A nanobody against a DUF4468 domain protein from Allomuricauda

A tyrosine on one strand of the target, a DUF4468 domain-containing protein from Allomuricauda, lay among side chains from the framework and all three binding loops (CDRs) of the starting nanobody. Beside it ran a helix bearing acidic residues. Every structure and binding effect described here was computed, and none was measured.

The target sequence was: MKTWLTYTICVGFMGMINAQASNSVIEEKLPYYPNEINFTTEILGLGEDFVLDHWQQYILEHGGKSEILGYEKGDLQMVSKDVMLPPLDNETVTLNTLLFPNTSETGVNLSINVQKKDGTYLSNQGQDKVAAKKLEAWLLDFNRGLTSLEKQEVFNYVEQKAE

The starting nanobody was: QVQLQESGGGLVQPGGSLRLSCAASGSDFGKKLMGWYRQDPGKGRELVALITARGNALYAGSVKGRFTISRDNAKNTVYLEMSSLKPEDTAVYYCNAVGMDSSRRNEHFWGQGTQVTVSS

Predicted structure:
Amino acid sequence: MKTWLTYTICVGFMGMINAQASNSVIEEKLPYYPNEINFTTEILGLGEDFVLDHWQQYILEHGGKSEILGYEKGDLQMVSKDVMLPPLDNETVTLNTLLFPNTSETGVNLSINVQKKDGTYLSNQGQDKVAAKKLEAWLLDFNRGLTSLEKQEVFNYVEQKAE
Amino acid sequence: QVQLQESGGGLVQPGGSLRLSCAASGSDFGKKLMGWYRQDPGKGRELVALITARGNALYAGSVKGRFTISRDNAKNTVYLEMSSLKPEDTAVYYCNAVGMDSSRRNEHFWGQGTQVTVSS
């Protein structure tokens, strides 16, 4: 079976999904960061351009300065320095971001890990448990904000066409 | 189906400047994530810059402050303004377009590349 045939079928189904917020954040290790916990939220019905654009602006609003590290096989890697992270009482951190398609190809995954000022990474265990839960809530707030913004843009477009 | 054509490469002295252009034809240019990559012989492609449909740019650290990516959605064209060029900027530069209308991955479209050579 050629990859192209499977890809084409999946493309057909992707056009039927509306944007919606995910209800959860997954704590996982990824091949790009095998020793660190990544916090991953699934953003449904939105493309990489839209998510990247708004995530970059969100980071900038928190003081972050971002650079791309790579974009291979649909997996975008970005580092953002000097981010004042609200879940850590606005402590300045380095965020590593990985943006990649979700398994169902109905959306994208936004996945982050946090390098603290002392060089250690925020984990989901021990003394970091509370901060990790705050980070998850913060990430879900972003996801919900994107869904709300997308709905407003569709509404504005329909109003313009009706004129 | 997007077709991309780069132009503007050439030979330039260290410290010089070049402007690369990428003309796109085909589908929804105004909704695509656009980018420039470069490649040394025998190596993988290195991401240089990305620009979102709304015009927000991201750069690799090695070119930040020296290169500027921009787009003109009316002309379906993406530009890379390169200044303060160094010998290590020597490469084939490729234009790239990503995605379609939604959250689809892995629809990368590539131009044929344009050579940039920085040498005395």

Residues were numbered sequentially along each chain, without an antibody numbering scheme. Each step altered the current lead, which at first was the starting nanobody.

The first step changed binder Lys32 to Met in CDR1 and Ser103 to Ile in CDR3. The lysine had grazed target Asp49, while the serine had no stable partner. The result was a large predicted loss. The nanobody bound in a different pose, with neither new side chain in steady contact. Removing a positive charge near an acidic helix may have mattered, but the two effects could not be separated.

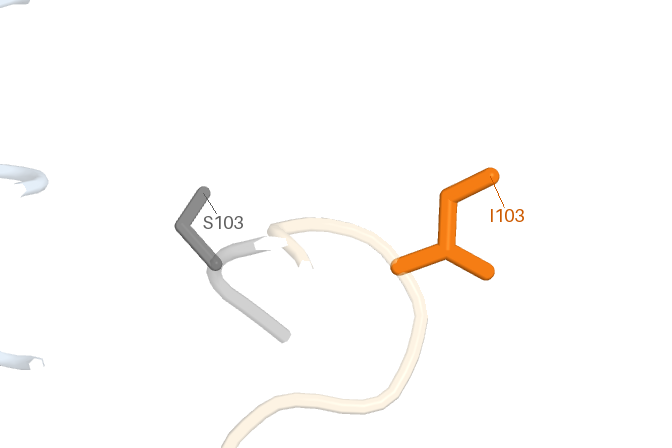
Ser103 to Ile, with the old binder laid onto the new pose and no target residue near enough to draw; close-ups show old side chains in gray, new ones in orange and target residues in blue. Each close-up shows one of several predicted models, with close polar atoms joined by dashes; the text goes by what most predictions agree on, which may be fewer bonds.

The next step changed Asn56 to Arg in CDR2, where the asparagine had hydrogen-bonded to Asp53 and Gln57 of the target helix. Predicted binding suffered a large loss, and no reliable pose emerged. Although arginine can pair with aspartate, it was probably too long for a site that suited a short amide.

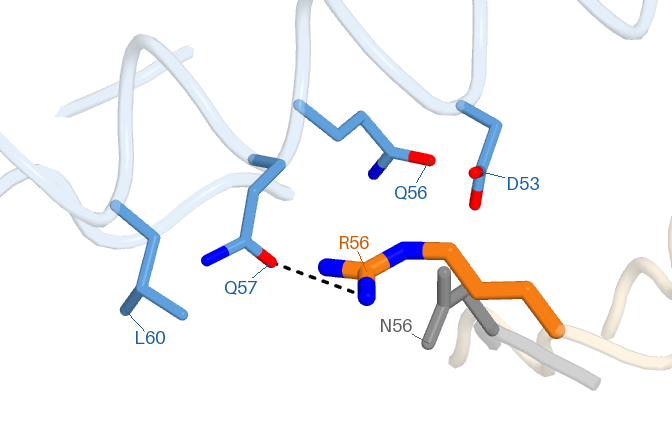
Asn56 to Arg, with target Asp53, Gln56, Gln57 and Leu60.

Leu33 to Gly in CDR1 was then combined with Arg105 to Val in CDR3. The leucine had rested against target Asp49, Leu52 and Tyr71, whereas the arginine had no lasting contact. A large predicted loss followed, leaving the placement uncertain. Glycine would have removed the hydrophobic bridge between helix and tyrosine, though the arginine substitution could also have been responsible.

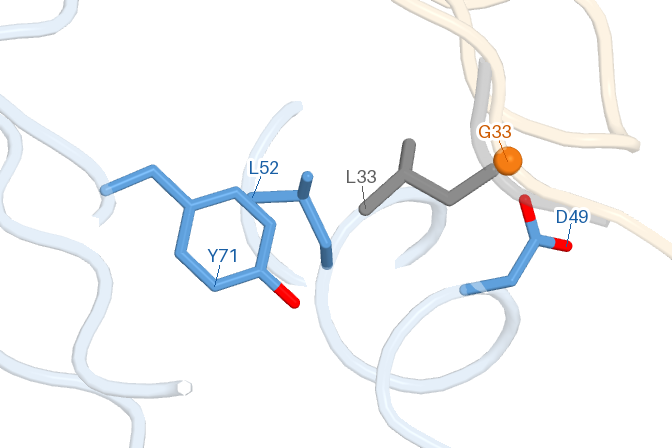
Leu33 to Gly, laid onto the earlier pose, with target Asp49, Leu52 and Tyr71.

Another step paired Val98 to Ile with Arg105 to Tyr, both in CDR3. Of the old residues, only the valine had a steady partner, target Tyr71. This pair produced a large predicted loss and no dependable model of the complex. Isoleucine adds just a methylene group, and the contacts did not reveal which substitution was at fault.

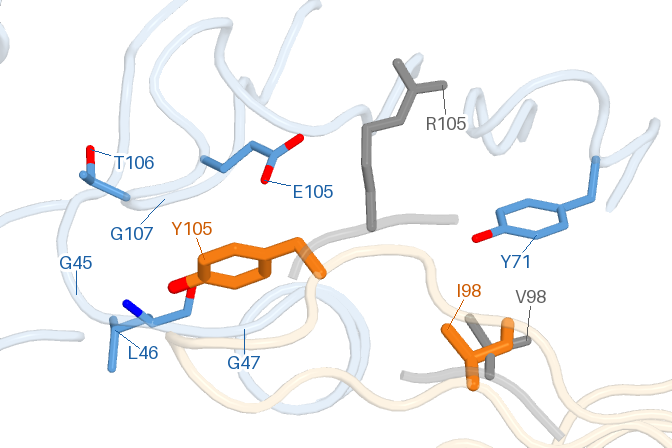
Val98 to Ile and Arg105 to Tyr, with target residues including Gly47, Tyr71 and Glu105.

In CDR2, Thr52 to Asn replaced a residue that both lay against and hydrogen-bonded to target Asp53. The predicted loss was large, and the binder found no convincing position. Asparagine can also donate a hydrogen bond, so the compact, branched shape of threonine was probably what suited this spot.

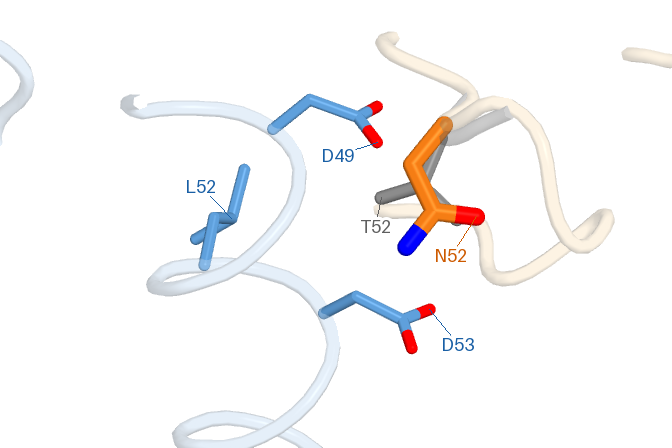
Thr52 to Asn, laid onto the earlier pose, with target Asp49, Leu52 and Asp53.

The following step made the substitutions Leu58 to Ile, Ser103 to Thr and Arg105 to Leu. Leu58, in CDR2, had sat between helix and strands, touching target Leu52, Gln56, Ser66, Ile68 and Met78; the CDR3 residues had no steady contacts. Together they gave a predicted loss. Ile58 kept Gln56, Ile68 and Met78 but let go of Leu52 and Ser66, while Thr103 stayed free and Leu105 only brushed target Glu105. Either thinner packing or the missing arginine might have been the cause.

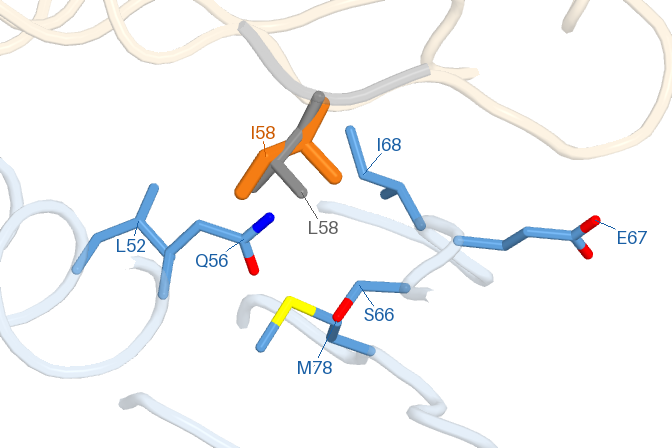
Leu58 to Ile, with target Leu52, Gln56, Ser66, Glu67, Ile68 and Met78.

Binder Arg105, which had no persistent target partner, was next changed to Met alone. The calculation returned a large predicted loss with no trustworthy pose. Direct contacts did not explain it, but the arginine may have shaped CDR3 or complemented the acidic surface from a distance. Its removal could therefore have contributed to the earlier losses that included it.

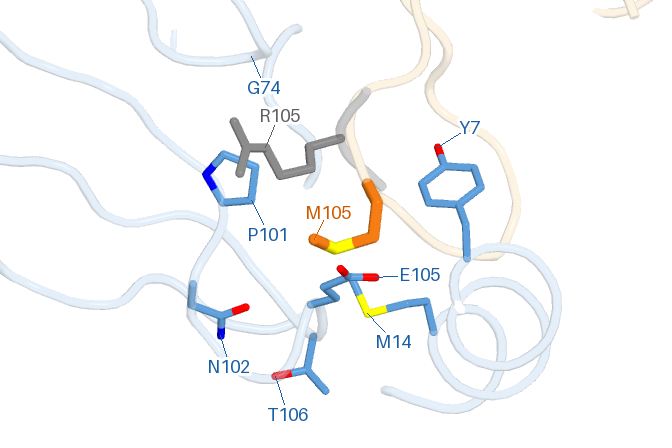
Arg105 to Met, laid onto the earlier pose, with target residues including Met14, Pro101 and Glu105.

Arg54 to Ser in CDR2 came next, together with Arg104 to Tyr and Arg105 to Phe. Arg54 had formed a salt bridge with target Asp53, and Arg104 had leaned on target Met14. The variant showed a large predicted loss and could not be placed reliably. Stripping so much positive charge from a binder facing carboxylates was a plausible cause.

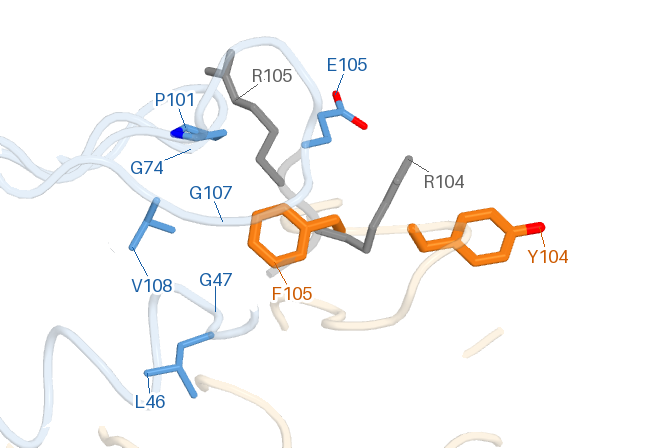
Arg104 to Tyr and Arg105 to Phe, with target residues including Leu46, Pro101 and Glu105.

Leu58 to Phe was then tried with Ser103 to Tyr. The leucine had filled the hollow by target Ile68 and Met78, and the serine had been unengaged. Here the predicted loss was large, with no settled pose. A rigid ring may have been too bulky for the hollow, although the tyrosine's part was unknown.

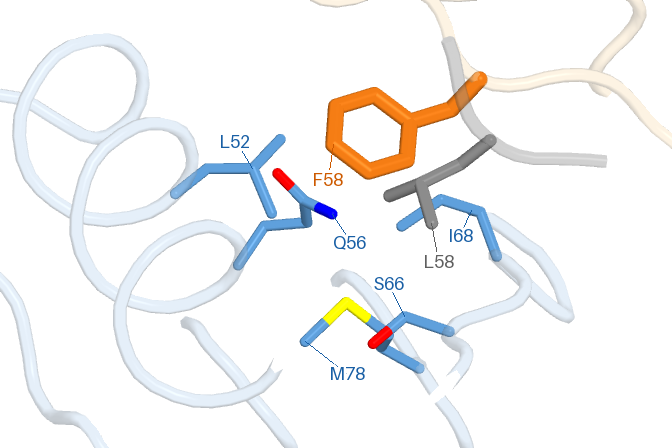
Leu58 to Phe, with target Leu52, Gln56, Ser66, Ile68 and Met78.

A further step combined Leu50 to Phe in CDR2 with Arg105 to Tyr and Glu107 to Ile in CDR3. Only the leucine had held steady contacts, with target Ile68 and Tyr71. A large predicted loss resulted, and the binding mode was unresolved. Phenylalanine may have crowded the strand, but losing Arg105 could have been enough.

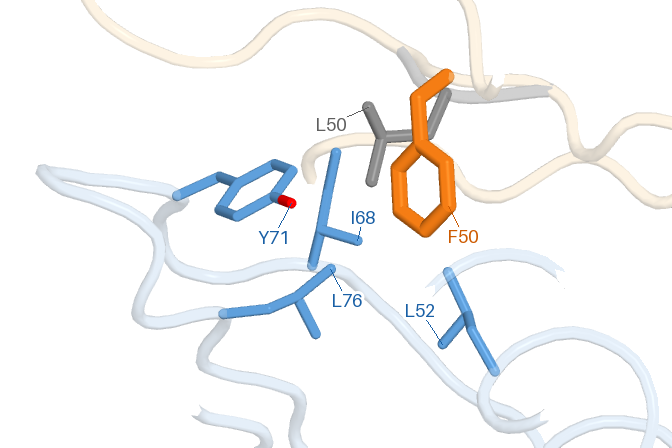
Leu50 to Phe, laid onto the earlier pose, with target Leu52, Ile68, Tyr71 and Leu76.

Ala53 to Ser altered a CDR2 residue whose backbone hydrogen-bonded to target Asp49. This brought a predicted gain, and the variant became the current lead. Ser53 kept the backbone bond and added one from its side chain to the same aspartate. A small hydroxyl apparently satisfied the carboxylate without disturbing the loop.

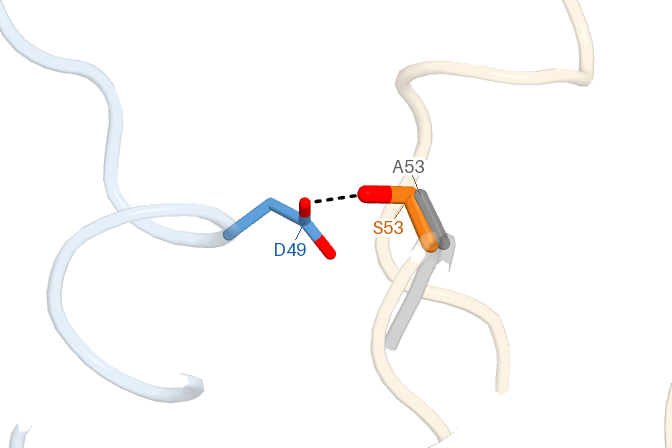
Ala53 to Ser, with target Asp49.

On that background, Ser102 to Glu and Asn106 to Arg were made in CDR3. The serine had no regular partner, and the asparagine had lain against target Glu48. The pair yielded a predicted gain and was carried forward. Arg106 formed a salt bridge with Glu48, contacted target Pro101 and Glu105, and made a backbone hydrogen bond with the latter, while Glu102 remained unengaged. Elsewhere, binder Leu33, Tyr37 and Met100 gained packing with target Glu48, Tyr71 and Thr106, respectively, and binder His108 left Tyr71. The arginine's reach and charge were the likelier explanation, though it was not tested alone.

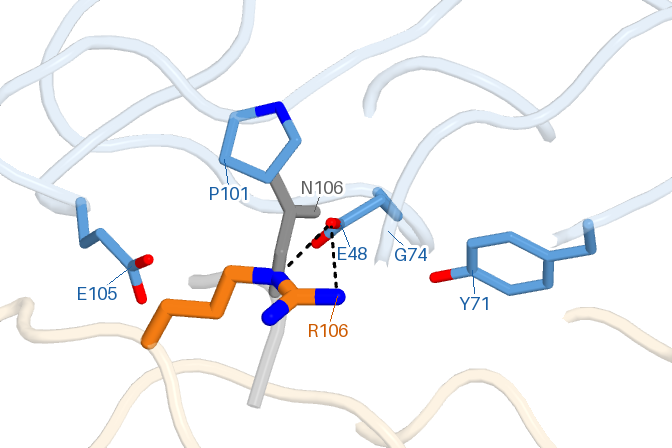
Asn106 to Arg, with the old binder laid onto the new pose, and target Glu48, Tyr71, Gly74, Pro101 and Glu105.

The next step changed Ser53 to Ala, Asn56 to Phe and Arg106 to Lys. In the current lead, these residues bonded to target Asp49, Asp53, and Glu48 and Glu105, respectively. The outcome was a large predicted loss, without a credible pose, and the lead was retained. Alanine gave up the useful hydroxyl, phenylalanine could not replace the amide's hydrogen bond, and lysine lacked arginine's broad guanidinium group; each may have contributed.

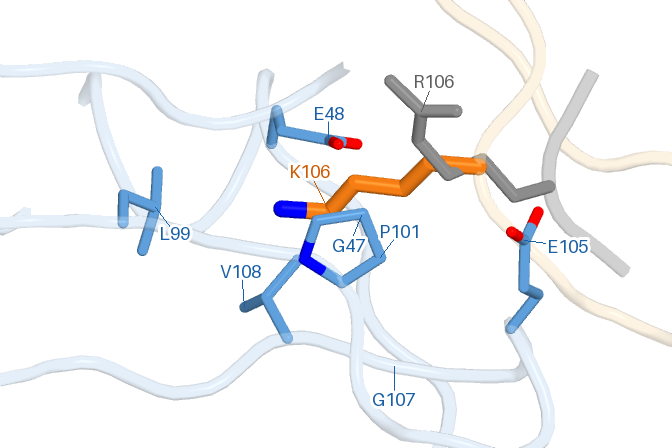
Arg106 to Lys, laid onto the earlier pose, with target residues including Glu48, Pro101 and Glu105.

Leu58 to Ile was then combined with Val98 to Leu and Arg104 to Gly. Leu58 still occupied its hollow, and Val98 touched target Tyr71. In this lead, Arg104 reached target Ile17, Asn18 and Gly45 and formed a salt bridge with Glu150. The set gave a predicted gain and became the current lead. Ile58 exchanged target Leu52 for Glu67, Leu98 touched Lys73 as well as Tyr71, and Gly104 had no steady contact. Binder Arg106 added a salt bridge to target Glu105 and packing on Lys73, and binder His108 bonded to the Tyr71 backbone, though Leu33 and Tyr37 shed some packing. Glycine may have let CDR3 settle closer to the strand. Ile58 had now appeared in both a loss and a gain, so its own effect remained unclear.

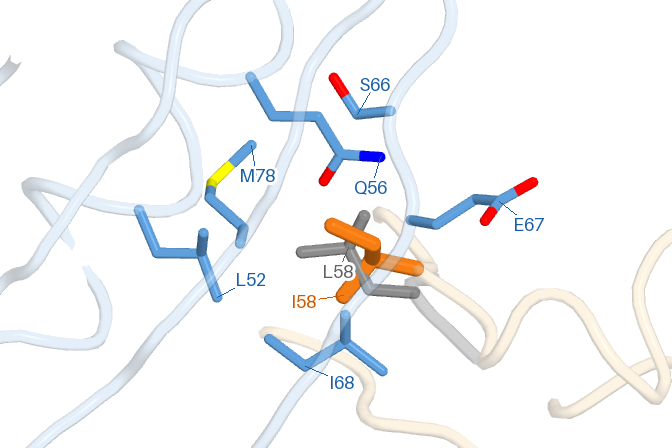
Leu58 to Ile, with target Leu52, Gln56, Ser66, Glu67, Ile68 and Met78.

Lys31 to Met in CDR1 was next joined by Leu50 to Lys and Ala57 to Tyr in CDR2. Lys31 had skimmed target Asp49, Leu50 had covered Ile68, Tyr71 and Leu76, and the Ala57 backbone had bonded to Gln56. These caused a large predicted loss, with no secure pose, and were discarded. Burying a charge in the hydrophobic patch was a likely cost, though it was not isolated.

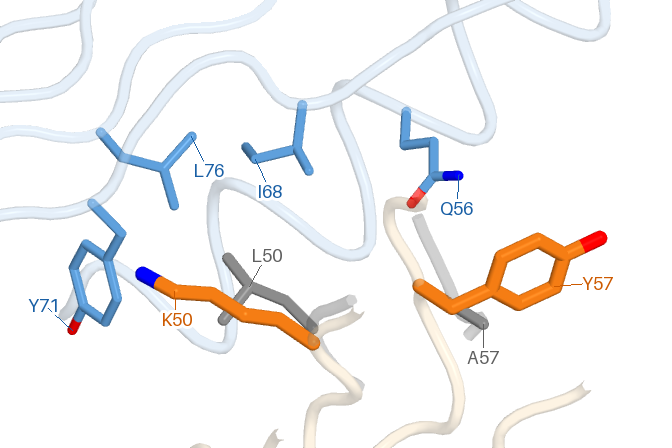
Leu50 to Lys and Ala57 to Tyr, laid onto the earlier pose, with target Gln56, Ile68, Tyr71 and Leu76.

The best design thus carried Ala53 to Ser, Leu58 to Ile, Val98 to Leu, Ser102 to Glu, Arg104 to Gly and Asn106 to Arg. It showed a large predicted gain over the start, with a confidently modelled interface.

Its sequence was: QVQLQESGGGLVQPGGSLRLSCAASGSDFGKKLMGWYRQDPGKGRELVALITSRGNAIYAGSVKGRFTISRDNAKNTVYLEMSSLKPEDTAVYYCNALGMDESGRREHFWGQGTQVTVSS

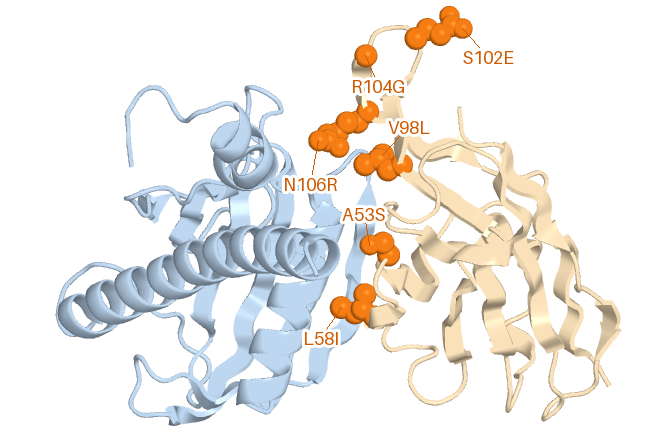
The whole final complex, with the target in pale blue, the binder in pale orange and side chains that differ from the start as orange spheres.

Overall, the predictions favored aliphatic side chains at binder positions 33, 47, 50, 58 and 98, covering target Tyr71, Ile68 and their neighbors. Hydrogen bonds from binder Tyr37, Tyr59, Lys64 and His108 held the target backbone along this stretch. Target Asp49 and Asp53 were best met by the small polar residues Thr52, Ser53 and Asn56 of the binder, supported by its Arg54, which also paired with target Glu153. Target Glu48 and Glu105 suited arginine at binder position 106. The predictions argued against replacing binder Thr52 with Asn, enlarging Asn56, or removing Arg105 despite its lack of steady contacts. Less certainly, they disfavored glycine at binder position 33, aromatic rings at 50 or 58, and a charge at 50.